# Designing a minibinder for a Streptomyces DUF3263 protein

The target is a DUF3263 domain-containing protein from Streptomyces.

Target sequence: MTLPDPEAGSPPPPAGEPAAVPCEPSVLQTIGIRYVLAVAARNLAPSARDRVIREDLGISPTAYFQLLNALLDSVDSLKVDPVTVYRLRRIRDSRREAREGDTP

Starting binder: MEEIFERFRGRRGYLRVAVALAYIRPALESGDRRMLETAARIAREALKRSRDPGEREYLERRIKELEEALRRMRRQ

Modelled complex:
Amino acid sequence: MTLPDPEAGSPPPPAGEPAAVPCEPSVLQTIGIRYVLAVAARNLAPSARDRVIREDLGISPTAYFQLLNALLDSVDSLKVDPVTVYRLRRIRDSRREAREGDTP
Amino acid sequence: MEEIFERFRGRRGYLRVAVALAYIRPALESGDRRMLETAARIAREALKRSRDPGEREYLERRIKELEEALRRMRRQ
């Protein structure tokens, strides 16, 4: 069975604690997923994308694409931003169709 | 979508914590040593920048999981 509720369970927000930064880990995770998807969805030129990845995300482009690839096939990203996931999947599928069409 | 880039431009530490958290589950599920090492490094860097106690506690727990998984892989 799928593990839709491993550590990513939604802990109830402590209503009495938001005095500092009400930083729910699931909220931060969602923001991270959304931003990773958004960088890809912008279809930035490679140099601009690489700059955003390194400067804003603080990771290598190799690590970024590893994460992006995993997210596109995950339920977590669909829950976060299904419109962007479907859009990015269509781009990926379109590239696969072009590749298959070239394989006569 | 541009608003996301502008919203976080001045909050790189916050965004880096968010990205670190997004990396953890895929890394743990993959069982890939390289992904696990990357996730742990990113999470440790995020922990250095995190000032929220709940955020820090969660990151520490997840880092422990990542390191344990790596330890099992290295012993093999």

Every structure and outcome here is a computer prediction, and nothing has been measured in an assay.

## The central helix and its neighbors

Does mutating the binder's arginine 16 to lysine and alanine 22 to histidine weaken its hold on the target? Yes, the predicted hold is far weaker. In the starting design, Arg16 hydrogen-bonds to the backbone of target Glu55, and Ala22 lies against target Gly32 and Ile33. The mutant cannot be placed reliably, so its contacts are unknown. A bulky ring may not fit where a methyl group sat, but either mutation could be responsible.

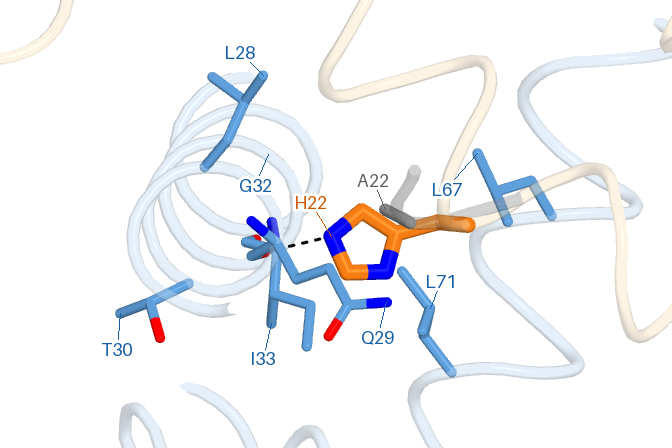
Alanine 22 to histidine near target Gly32, Ile33 and Leu67, with the old side chain gray, the new one orange and target residues blue. These views use one predicted model apiece and draw its polar contacts as dashes; the description keeps to bonds found in a majority of the models.

Is a design with isoleucine 4 to valine, alanine 18 to serine and glutamate 45 to lysine at least as good as the incumbent, the best design so far? Yes, it is predicted to match it, though a tie leaves the incumbent in place. Val4 keeps target Tyr35 but loses Arg34. Ser18 trades packing against target Leu28 for a hydrogen bond to its backbone, and Lys45 finds no lasting partner.

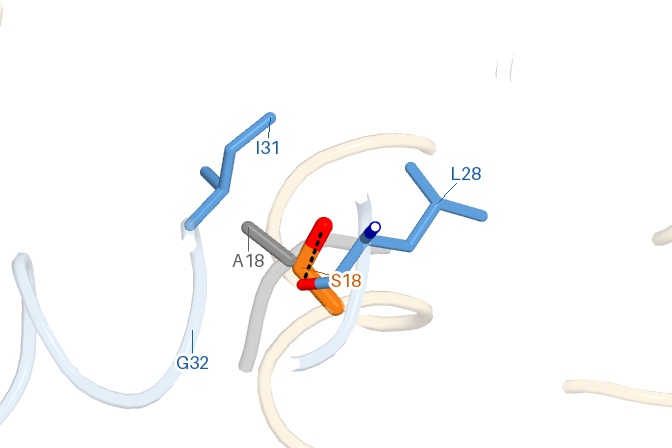
Alanine 18 to serine, beside target Leu28, Ile31 and Gly32.

Imagine a design that differs from the incumbent only by tyrosine 14 to alanine and tyrosine 23 to methionine. How would its affinity compare? Predicted affinity is roughly unchanged. Ala14 gives up target Cys23, Leu28 and Ile31. Met23 still touches target Leu67 but loses the hydrogen bonds to Gln66 and the Ala63 backbone. Neither ring appears indispensable.

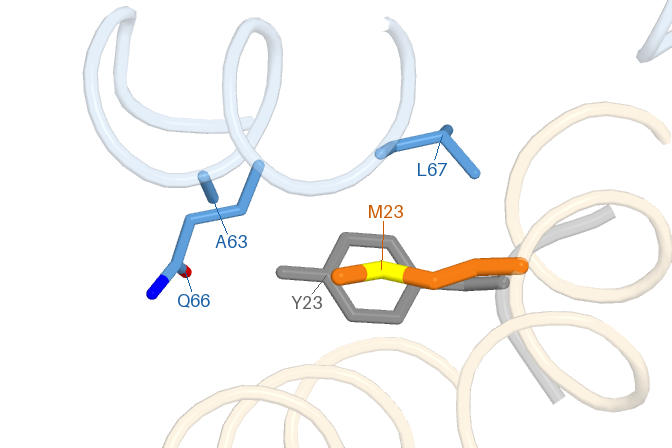
Tyrosine 23 to methionine, with target Ala63, Gln66 and Leu67.

Is the combined effect of arginine 7 to methionine, proline 26 to threonine and glutamate 29 to arginine positive, negative or null? Positive, by prediction, and this design becomes the incumbent. Thr26 settles against target Leu67 and Ala70, which proline only grazed. Arg29 forms a salt bridge with target Asp76, a charge that glutamate would tend to repel. Met7 has no stable contact. The two gains are plausible causes, though their shares cannot be separated.

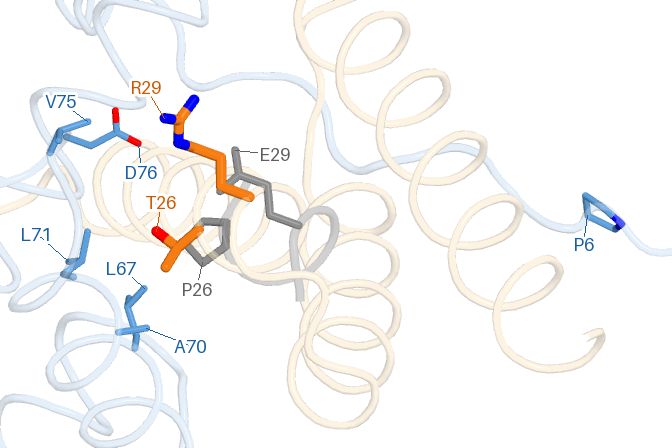
Proline 26 to threonine and glutamate 29 to arginine, near target Leu67, Ala70, Leu71 and Asp76.

Does a design with tyrosine 14 to isoleucine, arginine 16 to histidine and alanine 18 to valine bind more tightly or more loosely than the incumbent? Far more loosely, the model predicts. Tyr14, which in the incumbent lies on target Ala20 and Val21, gives way to an isoleucine touching Pro22. His16 loses the hydrogen bond to the target's Glu55 backbone, while Val18 adds contact with target Gly32. Branched valine may crowd a spot where alanine and serine fit, but it is not tested alone.

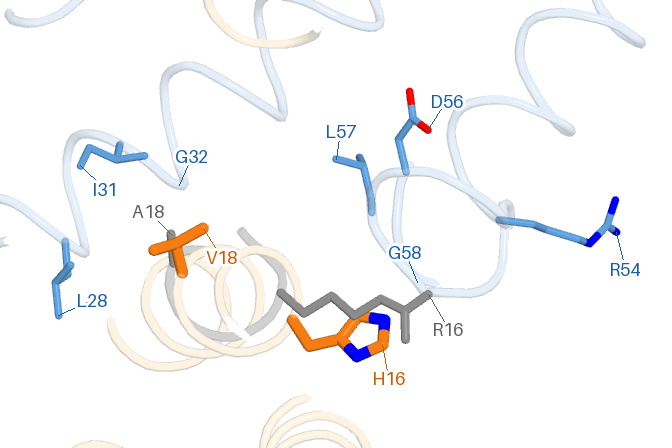
Arginine 16 to histidine and alanine 18 to valine, with target Leu28, Ile31, Gly32, Leu57 and Gly58.

## The first helix and the target's Tyr35

Do phenylalanine 5 to leucine and tyrosine 14 to glutamate loosen the binder's grip? No, the predicted grip is about the same. Phe5 spans target Tyr35, Ala38, Val39 and Arg42, whereas leucine reaches only Tyr35. Glu14 leaves target Ala20 and Val21 and merely brushes Leu28. Shedding so much contact at no evident cost suggests that these patches contribute little.

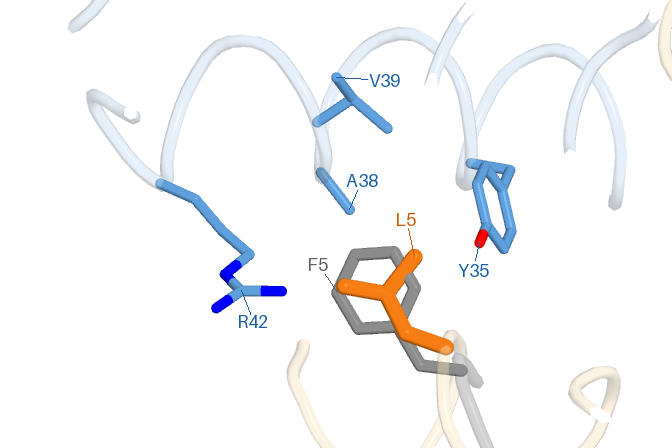
Phenylalanine 5 to leucine, facing target Tyr35, Ala38, Val39 and Arg42.

Suppose we need to at least equal the incumbent. Does phenylalanine 5 to glutamate with arginine 16 to histidine clear that bar? Yes, the prediction is a tie. Glu5 makes no sustained contact, further evidence that the ring is dispensable. His16 stays against target Leu57 and Gly58 and this time hydrogen-bonds to the backbone of both Glu55 and Asp56, so histidine can stand in for arginine in this setting.

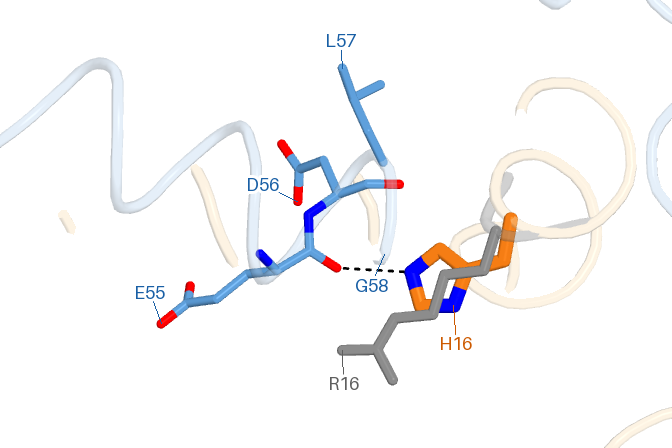
Arginine 16 to histidine near target Glu55 through Gly58, with the old binder overlaid on the new pose.

## Around the target's Asp76 and its Glu55 to Gly58 stretch

Picture the incumbent with tyrosine 23 to glutamine, arginine 25 to threonine and arginine 29 to isoleucine. What happens to its affinity? Predicted affinity falls. Gln23 retains target Leu67 but loses Ala63 and Gln66. Thr25 hydrogen-bonds to target Gln29, and Ile29 hardly reaches target Asp76, so both salt bridges to that aspartate vanish. Leaving its charge without a partner may be the cost, although the lost tyrosine could contribute.

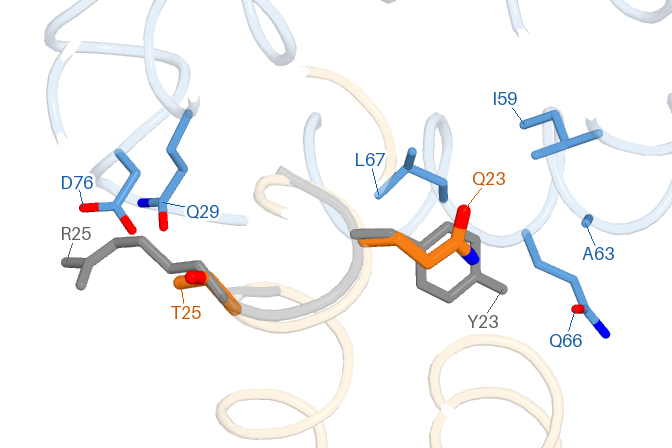
Tyrosine 23 to glutamine and arginine 25 to threonine, with target Gln29, Ala63, Gln66, Leu67 and Asp76.

Do tyrosine 14 to alanine and glutamate 45 to arginine help, hurt or do nothing? They help predicted affinity, and this design takes over as the incumbent. The contacts do not explain why: Ala14 gives up target Ala20 and Val21 and only skims Leu28, and neither residue at position 45 holds a target partner. Ala14 also appeared in an earlier tie, so the gain may depend on the combination.

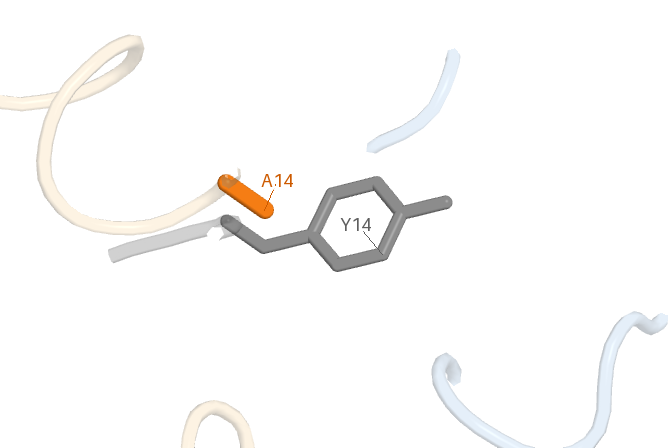
Tyrosine 14 to alanine, with the old binder overlaid on the new pose and no target residue close enough to draw.

With arginine 9 to alanine and arginine 16 to histidine, is the binder tighter or looser than the incumbent? Looser, according to the model. Position 9, in a loop, has no regular target contact before or after. His16 reproduces arginine's hydrogen bonds to the target's Glu55 and Asp56 backbone and its packing on Leu57 and Gly58. The contacts leave this drop unexplained, and they warn that keeping the same partners does not guarantee the same outcome.

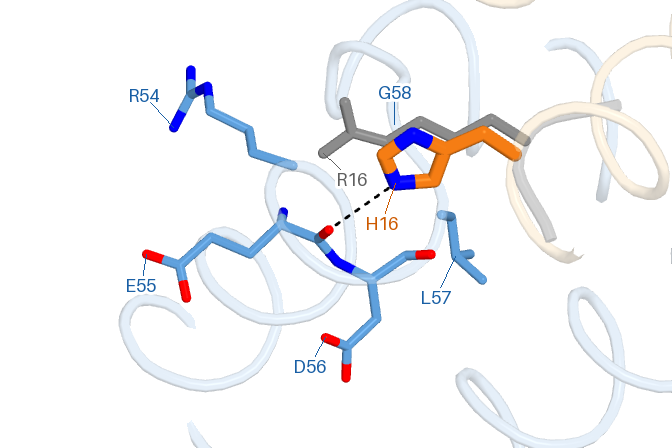
Arginine 16 to histidine, alongside target Arg54 through Gly58.

Is the hold reduced by arginine 12 to leucine and arginine 25 to tyrosine? No, the computed hold is essentially unaffected. Leu12 rests against target Asp56 but loses the salt bridge to it and the hydrogen bond to the Glu55 backbone. Tyr25 replaces a salt bridge to target Asp76 with a hydrogen bond and still lies against Gln29. With Arg29 retained, a second positive charge there may be unnecessary.

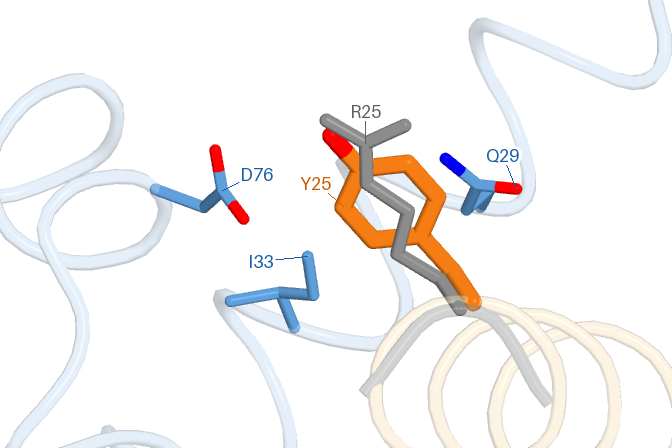
Arginine 25 to tyrosine, near target Gln29, Ile33 and Asp76.

## The surface between the target's Gly32 and Leu71

Does a design carrying glutamate 6 to methionine and alanine 22 to methionine measure up to the incumbent? No, it is predicted to fall short. Position 6 stays clear of the target. Met22 extends beyond target Gly32 and Ile33 to Val36, Leu67 and Leu71, but binder Leu21 and Arg25 lose their packing on target Gln29, and binder Tyr23 loses its hydrogen bond to the target's Ala63 backbone. The longer side chain may be wedging the helices apart.

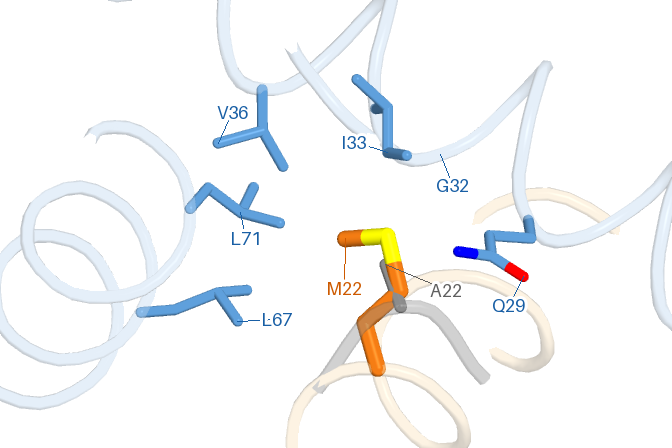
Alanine 22 to methionine, among target Gly32, Ile33, Val36, Leu67 and Leu71.

Imagine instead phenylalanine 5 to arginine and alanine 22 to isoleucine. How does affinity compare with the incumbent's? It is predicted to be lower. Arg5 keeps only Tyr35 of its old target partners and gains a salt bridge to Asp56. Ile22 adds target Gln29 and Leu67, while binder Arg25 again loses its packing on that glutamine. Since position 5 has tolerated other mutations, and every enlargement at 22 has accompanied a decline, crowding at 22 is the likelier cause.

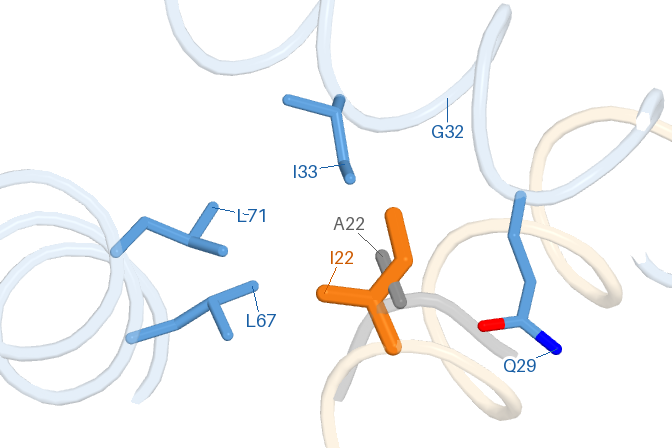
Alanine 22 to isoleucine, with target Gln29, Gly32, Ile33, Leu67 and Leu71.

Is the effect of methionine 7 to threonine, threonine 26 to isoleucine and arginine 62 to leucine positive, negative or null? The predicted effect is strongly negative. Position 7 has no firm contact either way, and position 62 loses only a faint touch on target Gln29. Ile26 keeps target Leu67 and Leu71 but trades Ala70 for Asp76, putting a nonpolar group against a charge. Binder Tyr23 also loses its hydrogen bond to the target's Ala63 backbone. Isoleucine may fit poorly, though these shifts hardly account for so large a drop.

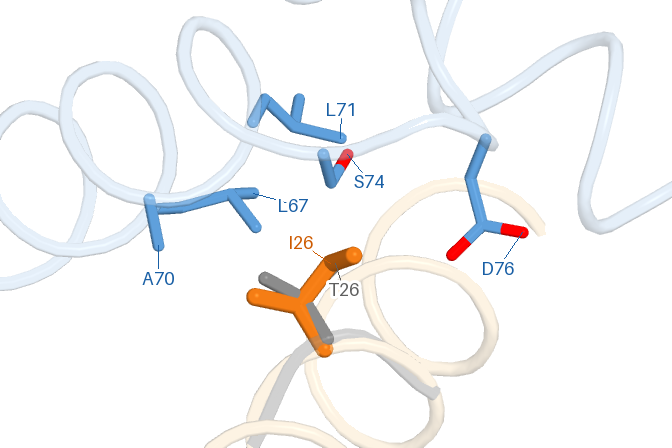
Threonine 26 to isoleucine, near target Leu67, Ala70, Leu71 and Asp76.

## Charged contacts and the third helix

Do arginine 11 to lysine and arginine 25 to glutamate make a tighter or a looser binder? Neither, as predicted affinity matches the incumbent's. Position 11 has no persistent partner before or after. Glu25 keeps its packing on target Gln29 but replaces the salt bridge with a like charge near target Asp76. Tolerance of this reversal suggests that Arg29 may be the more useful partner for the aspartate.

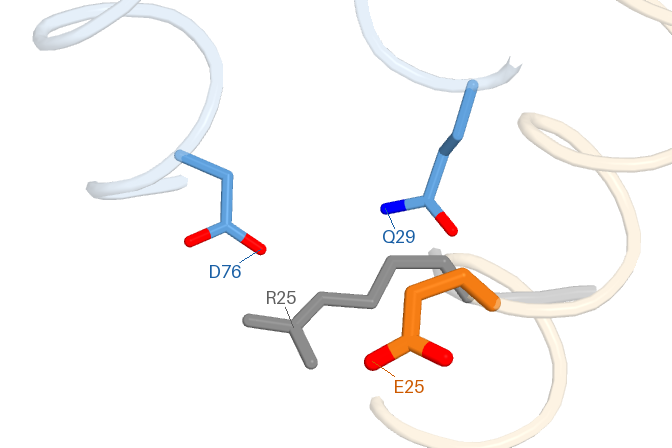
Arginine 25 to glutamate, beside target Gln29 and Asp76.

Does the binder hold less firmly after arginine 16 to glutamate and threonine 38 to arginine? Yes, the modelled hold weakens. Glu16 keeps only target Gly58, losing Leu57 and the hydrogen bonds to the Glu55 and Asp56 backbone. A carboxylate cannot donate to backbone carbonyls, and its charge probably suits this acidic stretch poorly. Arg38 packs against target Ala63 and hydrogen-bonds to Gln66, both of which threonine scarcely reached, but the pair still comes out behind.

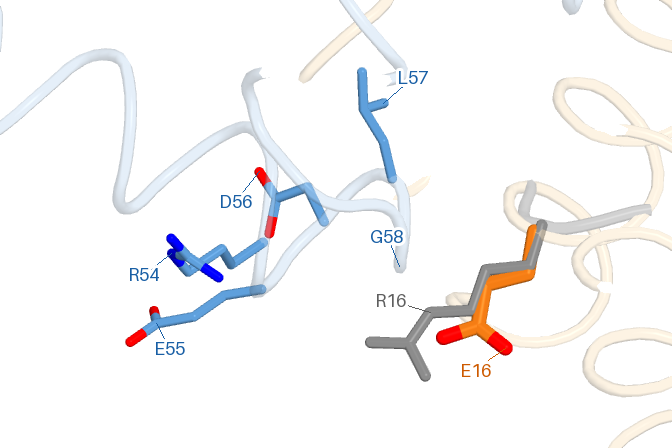
Arginine 16 to glutamate, next to target Arg54 through Gly58.

Does methionine 35 to leucine with alanine 40 to leucine reach the incumbent's standard? Yes, it is predicted to surpass it, and both mutations are kept. Position 35 moves from target Ala70 to Gln66, while position 40 stays off the target. Elsewhere, binder Leu21 gains packing on target Pro25, and binder Arg45 hydrogen-bonds to the target's Gly58 backbone. The leucines may help seat the third helix, though neither is tested alone.

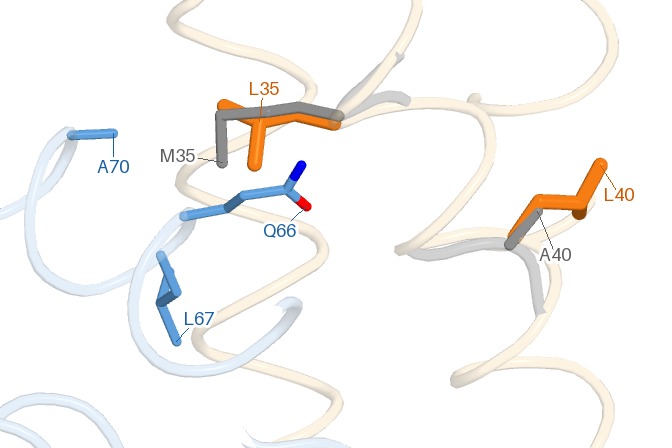
Methionine 35 to leucine and alanine 40 to leucine, with target Gln66, Leu67 and Ala70.

## What the target asks of a binder

That design is the best overall, predicted to bind far better than the start and with a confidently modelled interface. Its new residues are Met7, Ala14, Thr26, Arg29, Leu35, Leu40 and Arg45.

Final binder: MEEIFEMFRGRRGALRVAVALAYIRTALRSGDRRLLETALRIARRALKRSRDPGEREYLERRIKELEEALRRMRRQ

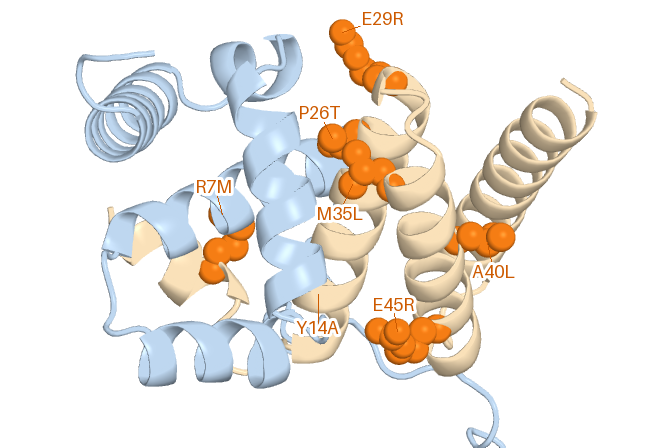
The final complex, with the target pale blue, the binder pale orange and side chains that differ from the start as orange spheres.

The predictions favor an interface carried by the binder's second helix. Nonpolar Leu15, Val19 and Leu21, never mutated here, cover target Tyr35, Leu57 and Leu28. Small side chains suit position 18, against target Leu28, and position 22, against Gly32 and Ile33. Tyrosine or methionine serves at 23, and compact threonine at 26, both facing target Leu67. Arginine is favored at 29, opposite target Asp76, and at 16, where it bonds to the target's Glu55 and Asp56 backbone. In the third helix, the best design pairs Leu35 and Leu40 with Arg45.

Binder positions 5, 12, 14 and 25 appear more forgiving. Because mutations came in groups, the cautions are inferences: the predictions argue against bulk at 22, valine at 18, isoleucine at 26, a negative charge at 16, and removing both arginines that face target Asp76.